The target is the IS66 Orf2 like protein from Chitinophaga.

Target sequence: MLSLAGYNFYLYTHHTDMRMGINGLSAIVRNMMDQDPLNRGVSYLFFNGRRTQVKMLAFEGDGHALYHKRLAQGTFGTPVYD

Starting antibody Fv, numbered sequentially along each chain: VH: QVQLVQSGAEVKKPGSSVKVSCKASGGTSGISFSSWVRQAPGQGLEWMGWIFDLIGETNYAQKFQGRVIITADESSNTAYMELNSLKSEDTAVYYCAKQALSKPDPVIPLNHFALDIWGQGTMVTVSS VL: DIVLTQTPLSLPVSLGDQASISCRSSQSLVYSNGNNYIHWYLQKPGQSPKLLIYKVSNRASGVPDRFSGSGSGTDFTLKISRVEAEDLGVYFCSQTSQNLQLTFGAGTKLELK

Folding the sequences together gives this model.
Amino acid sequence: MLSLAGYNFYLYTHHTDMRMGINGLSAIVRNMMDQDPLNRGVSYLFFNGRRTQVKMLAFEGDGHALYHKRLAQGTFGTPVYD
Amino acid sequence: QVQLVQSGAEVKKPGSSVKVSCKASGGTSGISFSSWVRQAPGQGLEWMGWIFDLIGETNYAQKFQGRVIITADESSNTAYMELNSLKSEDTAVYYCAKQALSKPDPVIPLNHFALDIWGQGTMVTVSS
Amino acid sequence: DIVLTQTPLSLPVSLGDQASISCRSSQSLVYSNGNNYIHWYLQKPGQSPKLLIYKVSNRASGVPDRFSGSGSGTDFTLKISRVEAEDLGVYFCSQTSQNLQLTFGAGTKLELK
Repeated sequence: MLSLAGYNFYLYTHHTDMRMGINGLSAIVRNMMDQDPLNRGVSYLFFNGRRTQVKMLAFEGDGHALYHKRLAQGTFGTPVYD
Repeated sequence: QVQLVQSGAEVKKPGSSVKVSCKASGGTSGISFSSWVRQAPGQGLEWMGWIFDLIGETNYAQKFQGRVIITADESSNTAYMELNSLKSEDTAVYYCAKQALSKPDPVIPLNHFALDIWGQGTMVTVSS
Repeated sequence: DIVLTQTPLSLPVSLGDQASISCRSSQSLVYSNGNNYIHWYLQKPGQSPKLLIYKVSNRASGVPDRFSGSGSGTDFTLKISRVEAEDLGVYFCSQTSQNLQLTFGAGTKLELK
């Protein structure tokens, strides 16, 4: 059961290949986002270019959890305003 | 462009509950935070909590912990705030608000946002 | 708990005056990435609050450049270089830096002398 109560959420604003797993996404967190993928209480969000899929990477102390949601129809909205 | 429209005014008795709705229109924001802020007559702004709409995770101000329930229905773009065990001091205007984001570098810390989009407010009056 | 103390609580002005409103935090607002997440809102009578300044000094869309924000750490200032009638109302500072919480100052009423 995934619980992210009390977490901070960081959005990566560039398109992300949804074939990336924990190791690939952790590399983005470290190298592109300048963050530590082992930070407890932080979840990192990644979207594909079409905004049909999201991945969330979180370190839970005993390991990483990866949440992957693919919309059956439509696209995710974006929080970034012009 | 995005507009937040809240449900209408309510008059409640002490000990009851109120549930205020906040519907977003003119865009979609499946990965935004919805905050609730109240203002008693003649008083300042008081943050009650937020919900991360995507996954339904919430964070409440300590003052309201145990009395407030914030939920979101992604399919209807509607957030809800329910306040239980109402007292006369809960008489206030209740606002929903959503984040504004600046032009970002590659990383946006979503929990650290300003509230750019506000609903019109919902007056809740609690009287015996 | 972070407390934001605004001064003054009431600021009487004449149109055309320069105005300055202070917001002081009980704890540093510098987040681990170096940013200060402090914001300013204006609420006119009978209206919802409106965002003016976010993240210390960034003007929200449509906010005139007579509004400016500055500060770091614990001390922050909102300045209006030349007050106009539409600027009257209550100004709130707010922080989102610490404890996954949002905090408001008590407000500063900008009003005509």

Every verdict on binding here, like every structure, comes from a computed prediction of the interface rather than a measurement.

Trial 1. What happens with heavy G30N in CDR-H1 and heavy I55V in CDR-H2?

Result: By the model, binding is about as likely as before, so the starting design remains the reference, the best so far. Heavy Asn30, like the glycine, only grazes the target. The shorter heavy Val55 loses target Phe9 but keeps Leu4 and Met56, which apparently suffices.

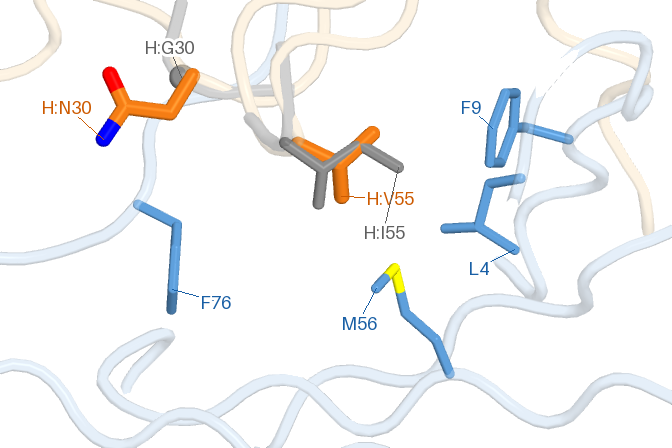
Heavy I55V and G30N near target Leu4, Phe9, Met56 and Phe76, with old side chains gray, new ones orange and target residues blue. Throughout, dashed lines are the polar contacts of just the one model drawn; the discussion ignores those that don't recur across predictions.

Trial 2. How about heavy F52W with light L100S?

Result: The predicted chance of binding hardly moves, and neither mutation is kept. Heavy Trp52 retains target Phe9 and Leu45 and adds Met56, while light Ser100 gives up the leucine's packing against target Gly6, Tyr7 and Asn8. Gain and loss may cancel.

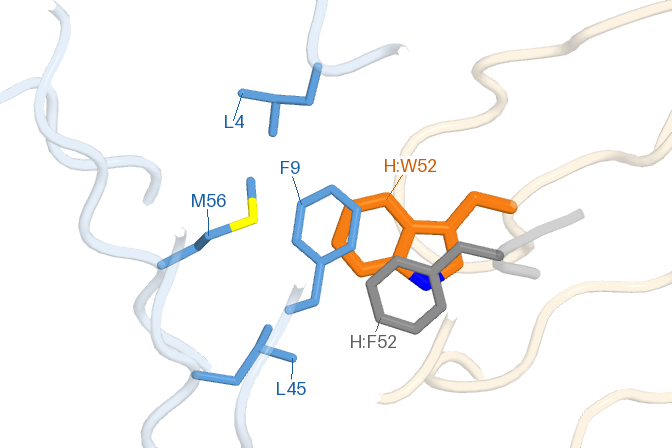
Heavy F52W beside target Leu4, Phe9, Leu45 and Met56.

Trial 3. What does heavy I108F do in CDR-H3?

Result: The model finds binding about equally likely, and the reference stands. The ring loses the isoleucine's packing with target Leu11 and Thr13, but the backbone hydrogen bond to Leu11 survives and may matter more.

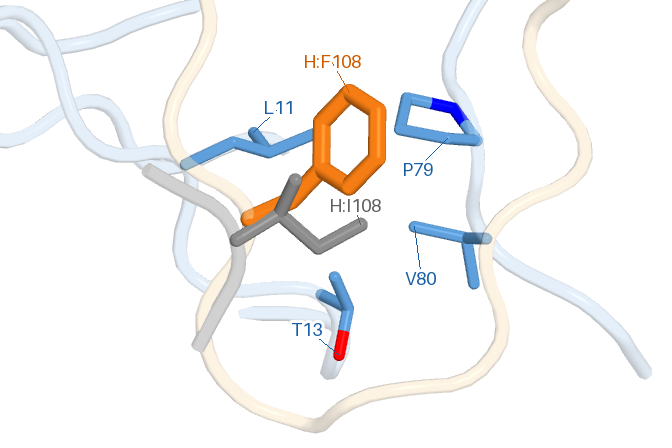
Heavy I108F with target Leu11, Thr13, Pro79 and Val80.

Trial 4. And heavy G30Q?

Result: This variant is no more or less likely to bind, by the model, and is dropped. Where glycine skims target Gly77, glutamine rests against Phe76, an added contact with no evident benefit.

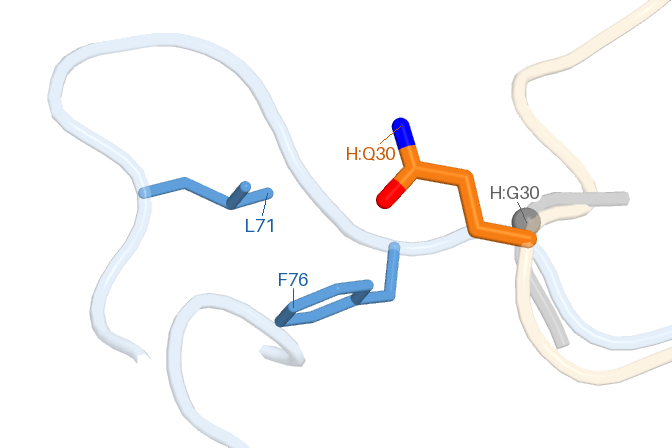
Heavy G30Q near target Leu71 and Phe76.

Trial 5. What if heavy E57G, L110P and N111I come together with light Y31H?

Result: The model rates binding less likely, so the reference stays. The variant cannot be placed reliably. In the reference, heavy Glu57 hydrogen-bonds to the target backbone at Leu4 and Ala5, heavy Leu110 at Phe9, and heavy Asn111 at Tyr7 and Phe9, while light Tyr31 bonds to target Tyr10. Glycine and isoleucine lack polar side chains and proline lacks a backbone NH, so lost bonds are plausible, though no single mutation can be blamed.

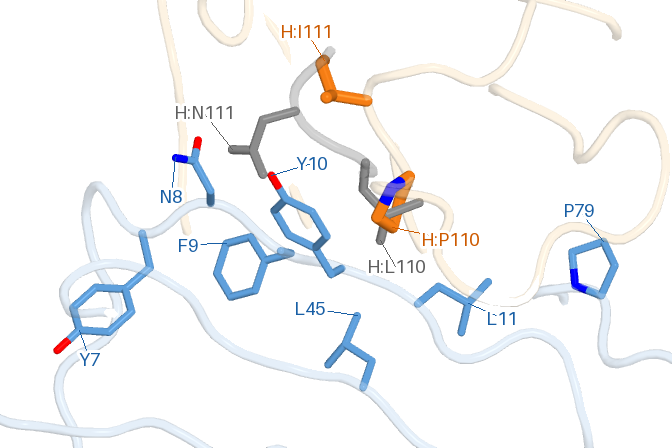
Heavy L110P and N111I along target Tyr7 to Leu11.

Trial 6. How do heavy V107F and P109V fare?

Result: Binding stays about as likely in the prediction, and the pair is set aside. Both positions still lean on target Tyr10, and heavy Phe107 keeps target Met33 while reaching Gln35. This patch seems to accept varied hydrophobic shapes.

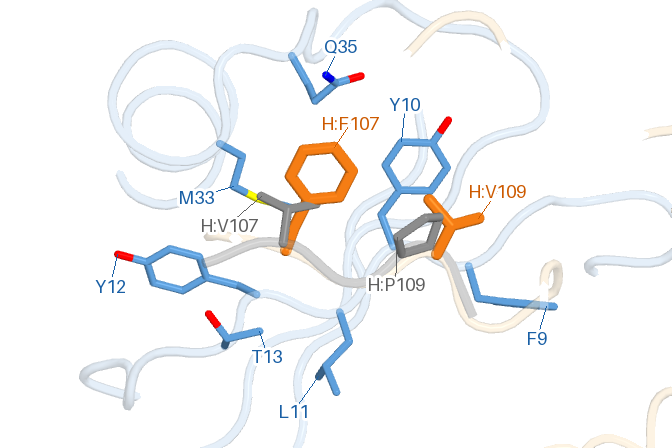
Heavy V107F and P109V with target Tyr10, Met33 and Gln35.

Trial 7. What follows from heavy L101N, N111H and H112Y plus light L100V?

Result: This design is less likely to bind, by the model, and is discarded. In the reference, heavy Leu101 meets target Pro79, and the other three positions gather around target Asn8. With no dependable structure for the variant, the cause stays open.

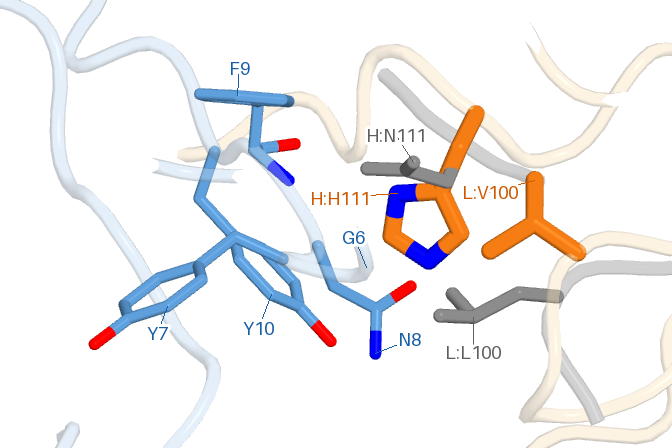
Heavy N111H and light L100V along target Gly6 to Tyr10.

Trial 8. What about heavy L110I with heavy H112L?

Result: Binding becomes more likely, by the model, and this is the new reference. Heavy Ile110 keeps the backbone bond and packing with target Phe9 but loses Leu11, while heavy Leu112, like the histidine, just brushes target Asn8. Elsewhere contacts are traded, with heavy Pro104 gaining target Leu11 and Pro79. These shifts do not clearly explain the gain.

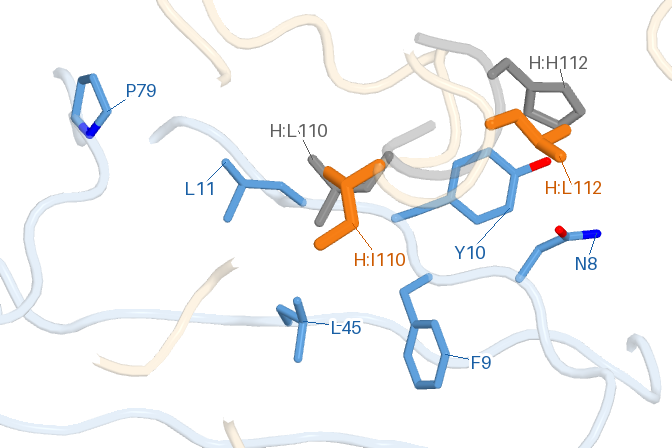
Heavy L110I and H112L near target Asn8, Phe9 and Leu11.

Trial 9. What comes of the charged mutations heavy L101R and N111R with light Y31D and N99R?

Result: The model judges the design more likely to bind, and all four carry forward. The antibody shifts on the target. Heavy Arg111 and light Asp31 lose their predecessors' hydrogen bonds to target Asn8, but light Arg99, at a previously idle position, bonds to target Asn8 and the Leu4 backbone. Heavy Arg101 lies loosely along the target's tail, Thr78 to Asp82. The long reach of light Arg99 may help, but no mutation is tested alone.

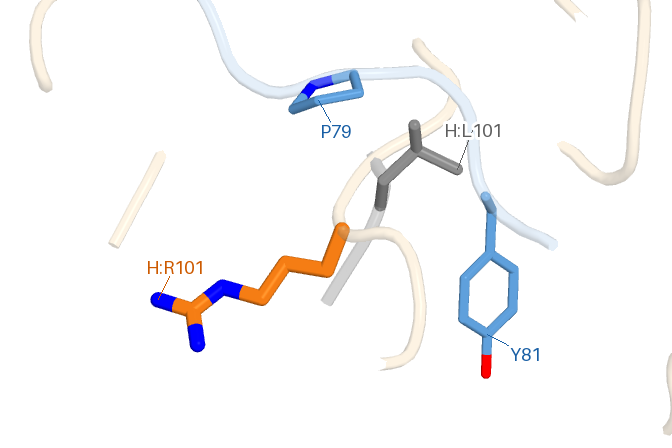
Heavy L101R near target Pro79 and Tyr81, with the old binder laid onto the new pose.

Trial 10. How does heavy I110F compare?

Result: It is far less likely to bind, by the model, and isoleucine stays. In the current reference, heavy Ile110 nestles against target Phe9, Leu11 and Leu45 and pairs backbones with Phe9. The variant has no reliable placement, but the ring is probably too bulky for a site that accepts leucine and isoleucine.

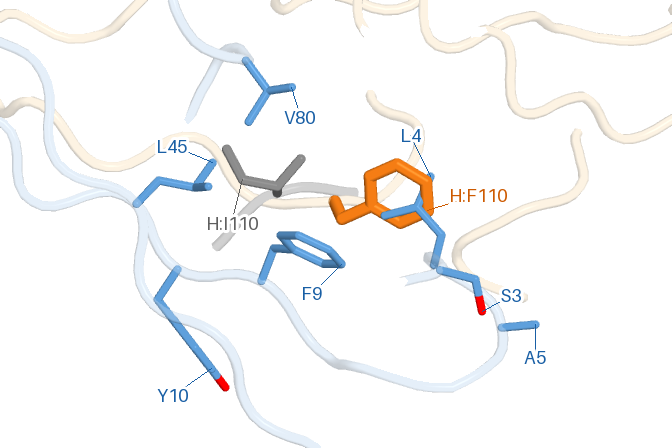
Heavy I110F, laid onto the earlier design's pose, near target Leu4, Phe9 and Leu45.

Trial 11. What does heavy P106N change?

Result: The modelled likelihood of binding is essentially unchanged, and proline remains. Asparagine preserves the backbone bonds to target Thr13 and adds bonds to His14 and the Met32 backbone. These may merely replace bonds to water.

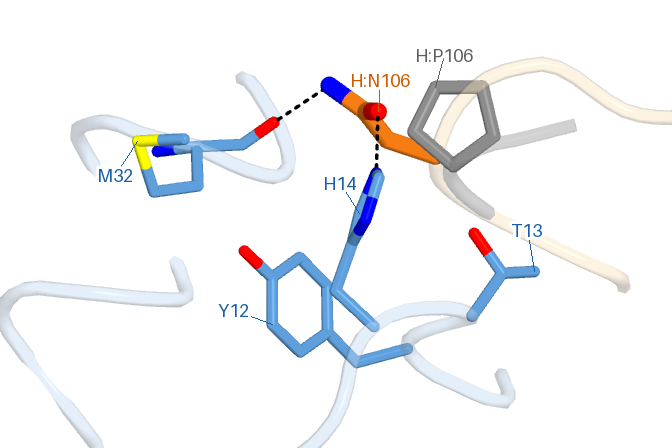
Heavy P106N with target Tyr12, Thr13, His14 and Met32.

Trial 12. And heavy F52K?

Result: The prediction makes binding far less likely, so the reference holds. Heavy Phe52 now sits against target Leu4, and the lysine variant finds no trustworthy pose. Since tryptophan is tolerated in the earlier pose, the likely trouble is exchanging an aromatic ring for a charge in hydrophobic surroundings.

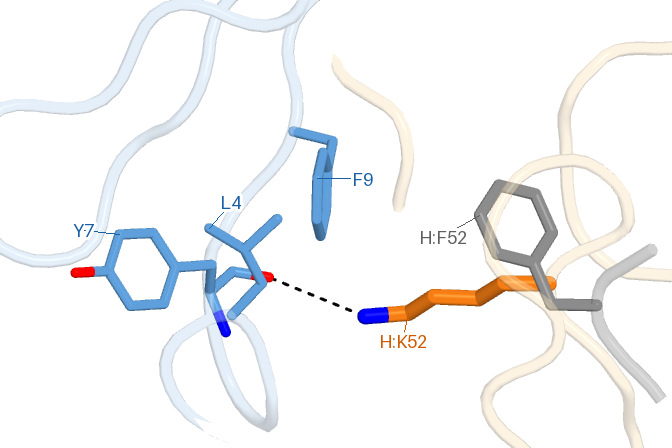
Heavy F52K beside target Leu4, Tyr7 and Phe9.

Trial 13. What is the effect of heavy S102Y?

Result: By the model, this design is far more likely to bind, and it becomes the reference. Serine only skirts the target's tail. Tyrosine lies against target Pro79 and Tyr81, and its backbone hydrogen-bonds to those of Val80 and Asp82. Packing between rings plausibly holds the tail in place for this pairing. Heavy Ile108 also gains target Tyr81.

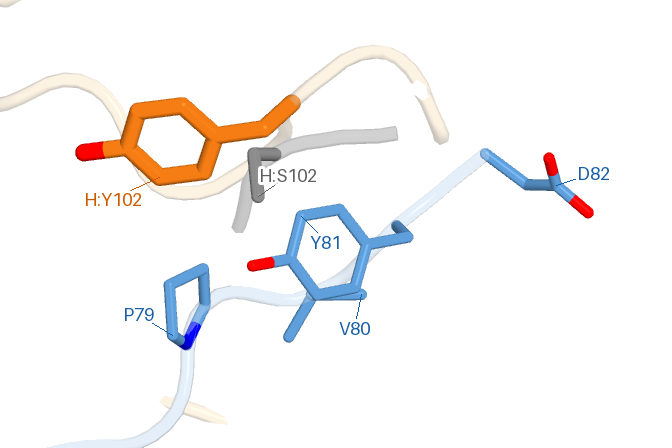
Heavy S102Y along target Pro79 to Asp82.

Trial 14. Where does heavy P106G lead?

Result: Binding is far less likely in the model, and the mutation is rejected. Glycine keeps the bonds to target Thr13, yet heavy Tyr102 loses its packing with target Pro79 and its bond to Val80. Asparagine is tolerated here, albeit before heavy Tyr102 arrives, so proline itself may be dispensable, with glycine's unusual flexibility perhaps loosening the loop.

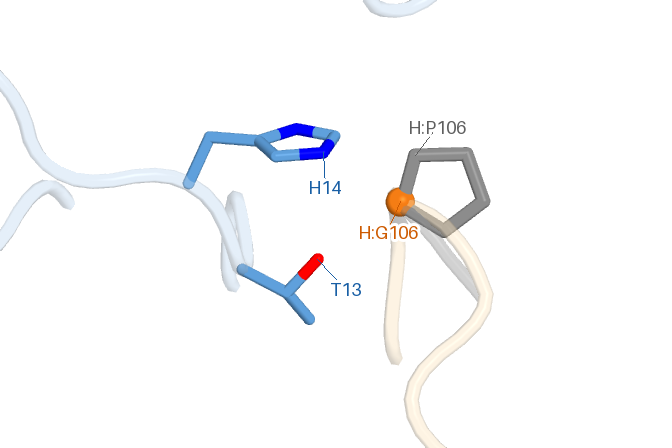
Heavy P106G beside target Thr13 and His14.

Trial 15. How do heavy F113T and light L100G work out?

Result: The pair leaves the design less likely to bind, by the model, and is not kept. Light Gly100 loses the leucine's contact with target Leu4, as do heavy Phe33 and Trp50, although heavy Ile55 gains it. A disturbed cradle around target Leu4 may be responsible, but heavy position 113, with no steady target contact in either form, could act indirectly.

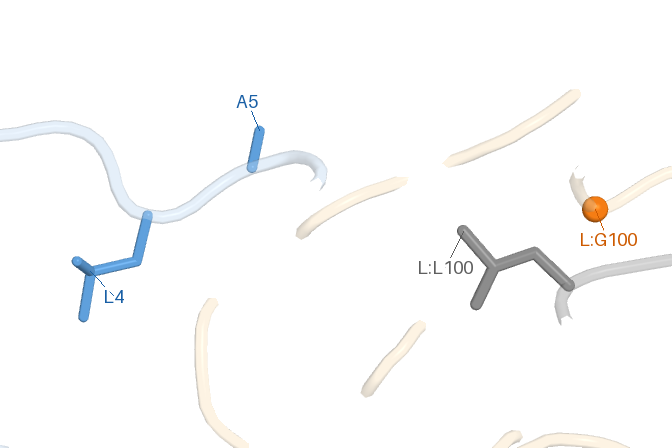
Light L100G near target Leu4 and Ala5.

Trial 16. What do heavy E57K, R101S, Y102E and P106G do together?

Result: They make binding far less likely, by the model, and the reference is retained. No reliable complex emerges. The contacts at stake include heavy Glu57 with target Ser3 and Leu4, heavy Arg101 with target Val80, and heavy Tyr102 with the tail. Heavy P106G is already very damaging alone, so the others' share is unknown.

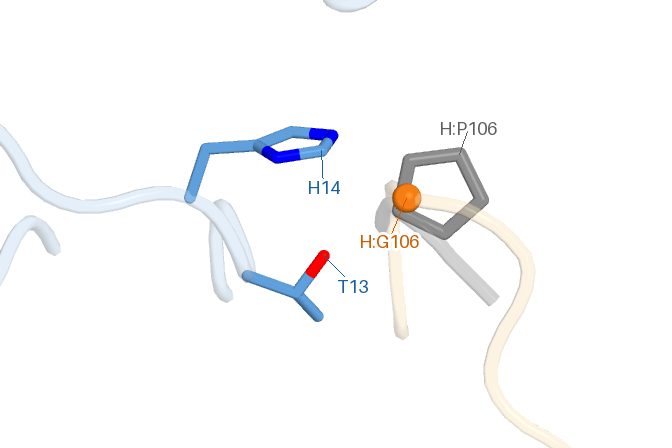
Heavy P106G, one of this trial's mutations, with target Thr13 and His14.

The best design overall comes from trial 13 and is predicted to be far more likely to bind than the start. It carries heavy L101R, S102Y, L110I, N111R and H112L, with light Y31D and N99R.

Final design: VH: QVQLVQSGAEVKKPGSSVKVSCKASGGTSGISFSSWVRQAPGQGLEWMGWIFDLIGETNYAQKFQGRVIITADESSNTAYMELNSLKSEDTAVYYCAKQARYKPDPVIPIRLFALDIWGQGTMVTVSS VL: DIVLTQTPLSLPVSLGDQASISCRSSQSLVDSNGNNYIHWYLQKPGQSPKLLIYKVSNRASGVPDRFSGSGSGTDFTLKISRVEAEDLGVYFCSQTSQRLQLTFGAGTKLELK

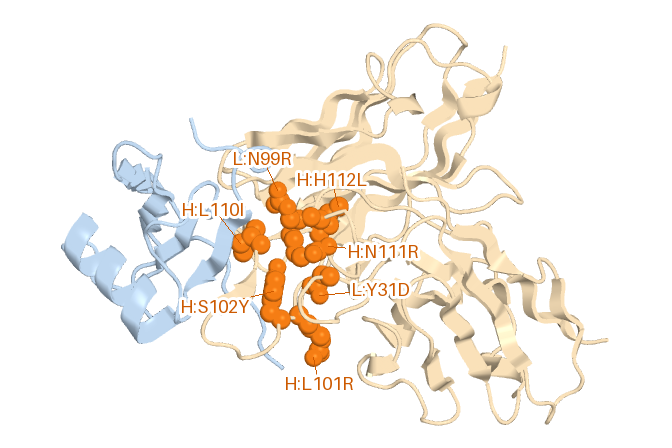
The whole final complex, with the target pale blue, the binder pale orange and side chains that differ from the start as orange spheres.

So what does this target want? The predictions favor a CDR-H3 that pairs backbone to backbone with it: heavy positions 106, 108 and 110 with target Thr13, Leu11 and Phe9, and heavy 102 with target Val80 and Asp82. They favor tyrosine at heavy 102, a branched aliphatic side chain at heavy 110, and proline or perhaps asparagine at heavy 106. Around target Leu4 they favor a hydrophobic cradle of heavy Phe33, Trp50 and Phe52 and light Leu100, with heavy Glu57 and light Arg99 supplying hydrogen bonds. Extra contacts at heavy 30 or 107 bring no evident gain. The changes to avoid, by the model, are phenylalanine at heavy 110, lysine at heavy 52 and glycine at heavy 106.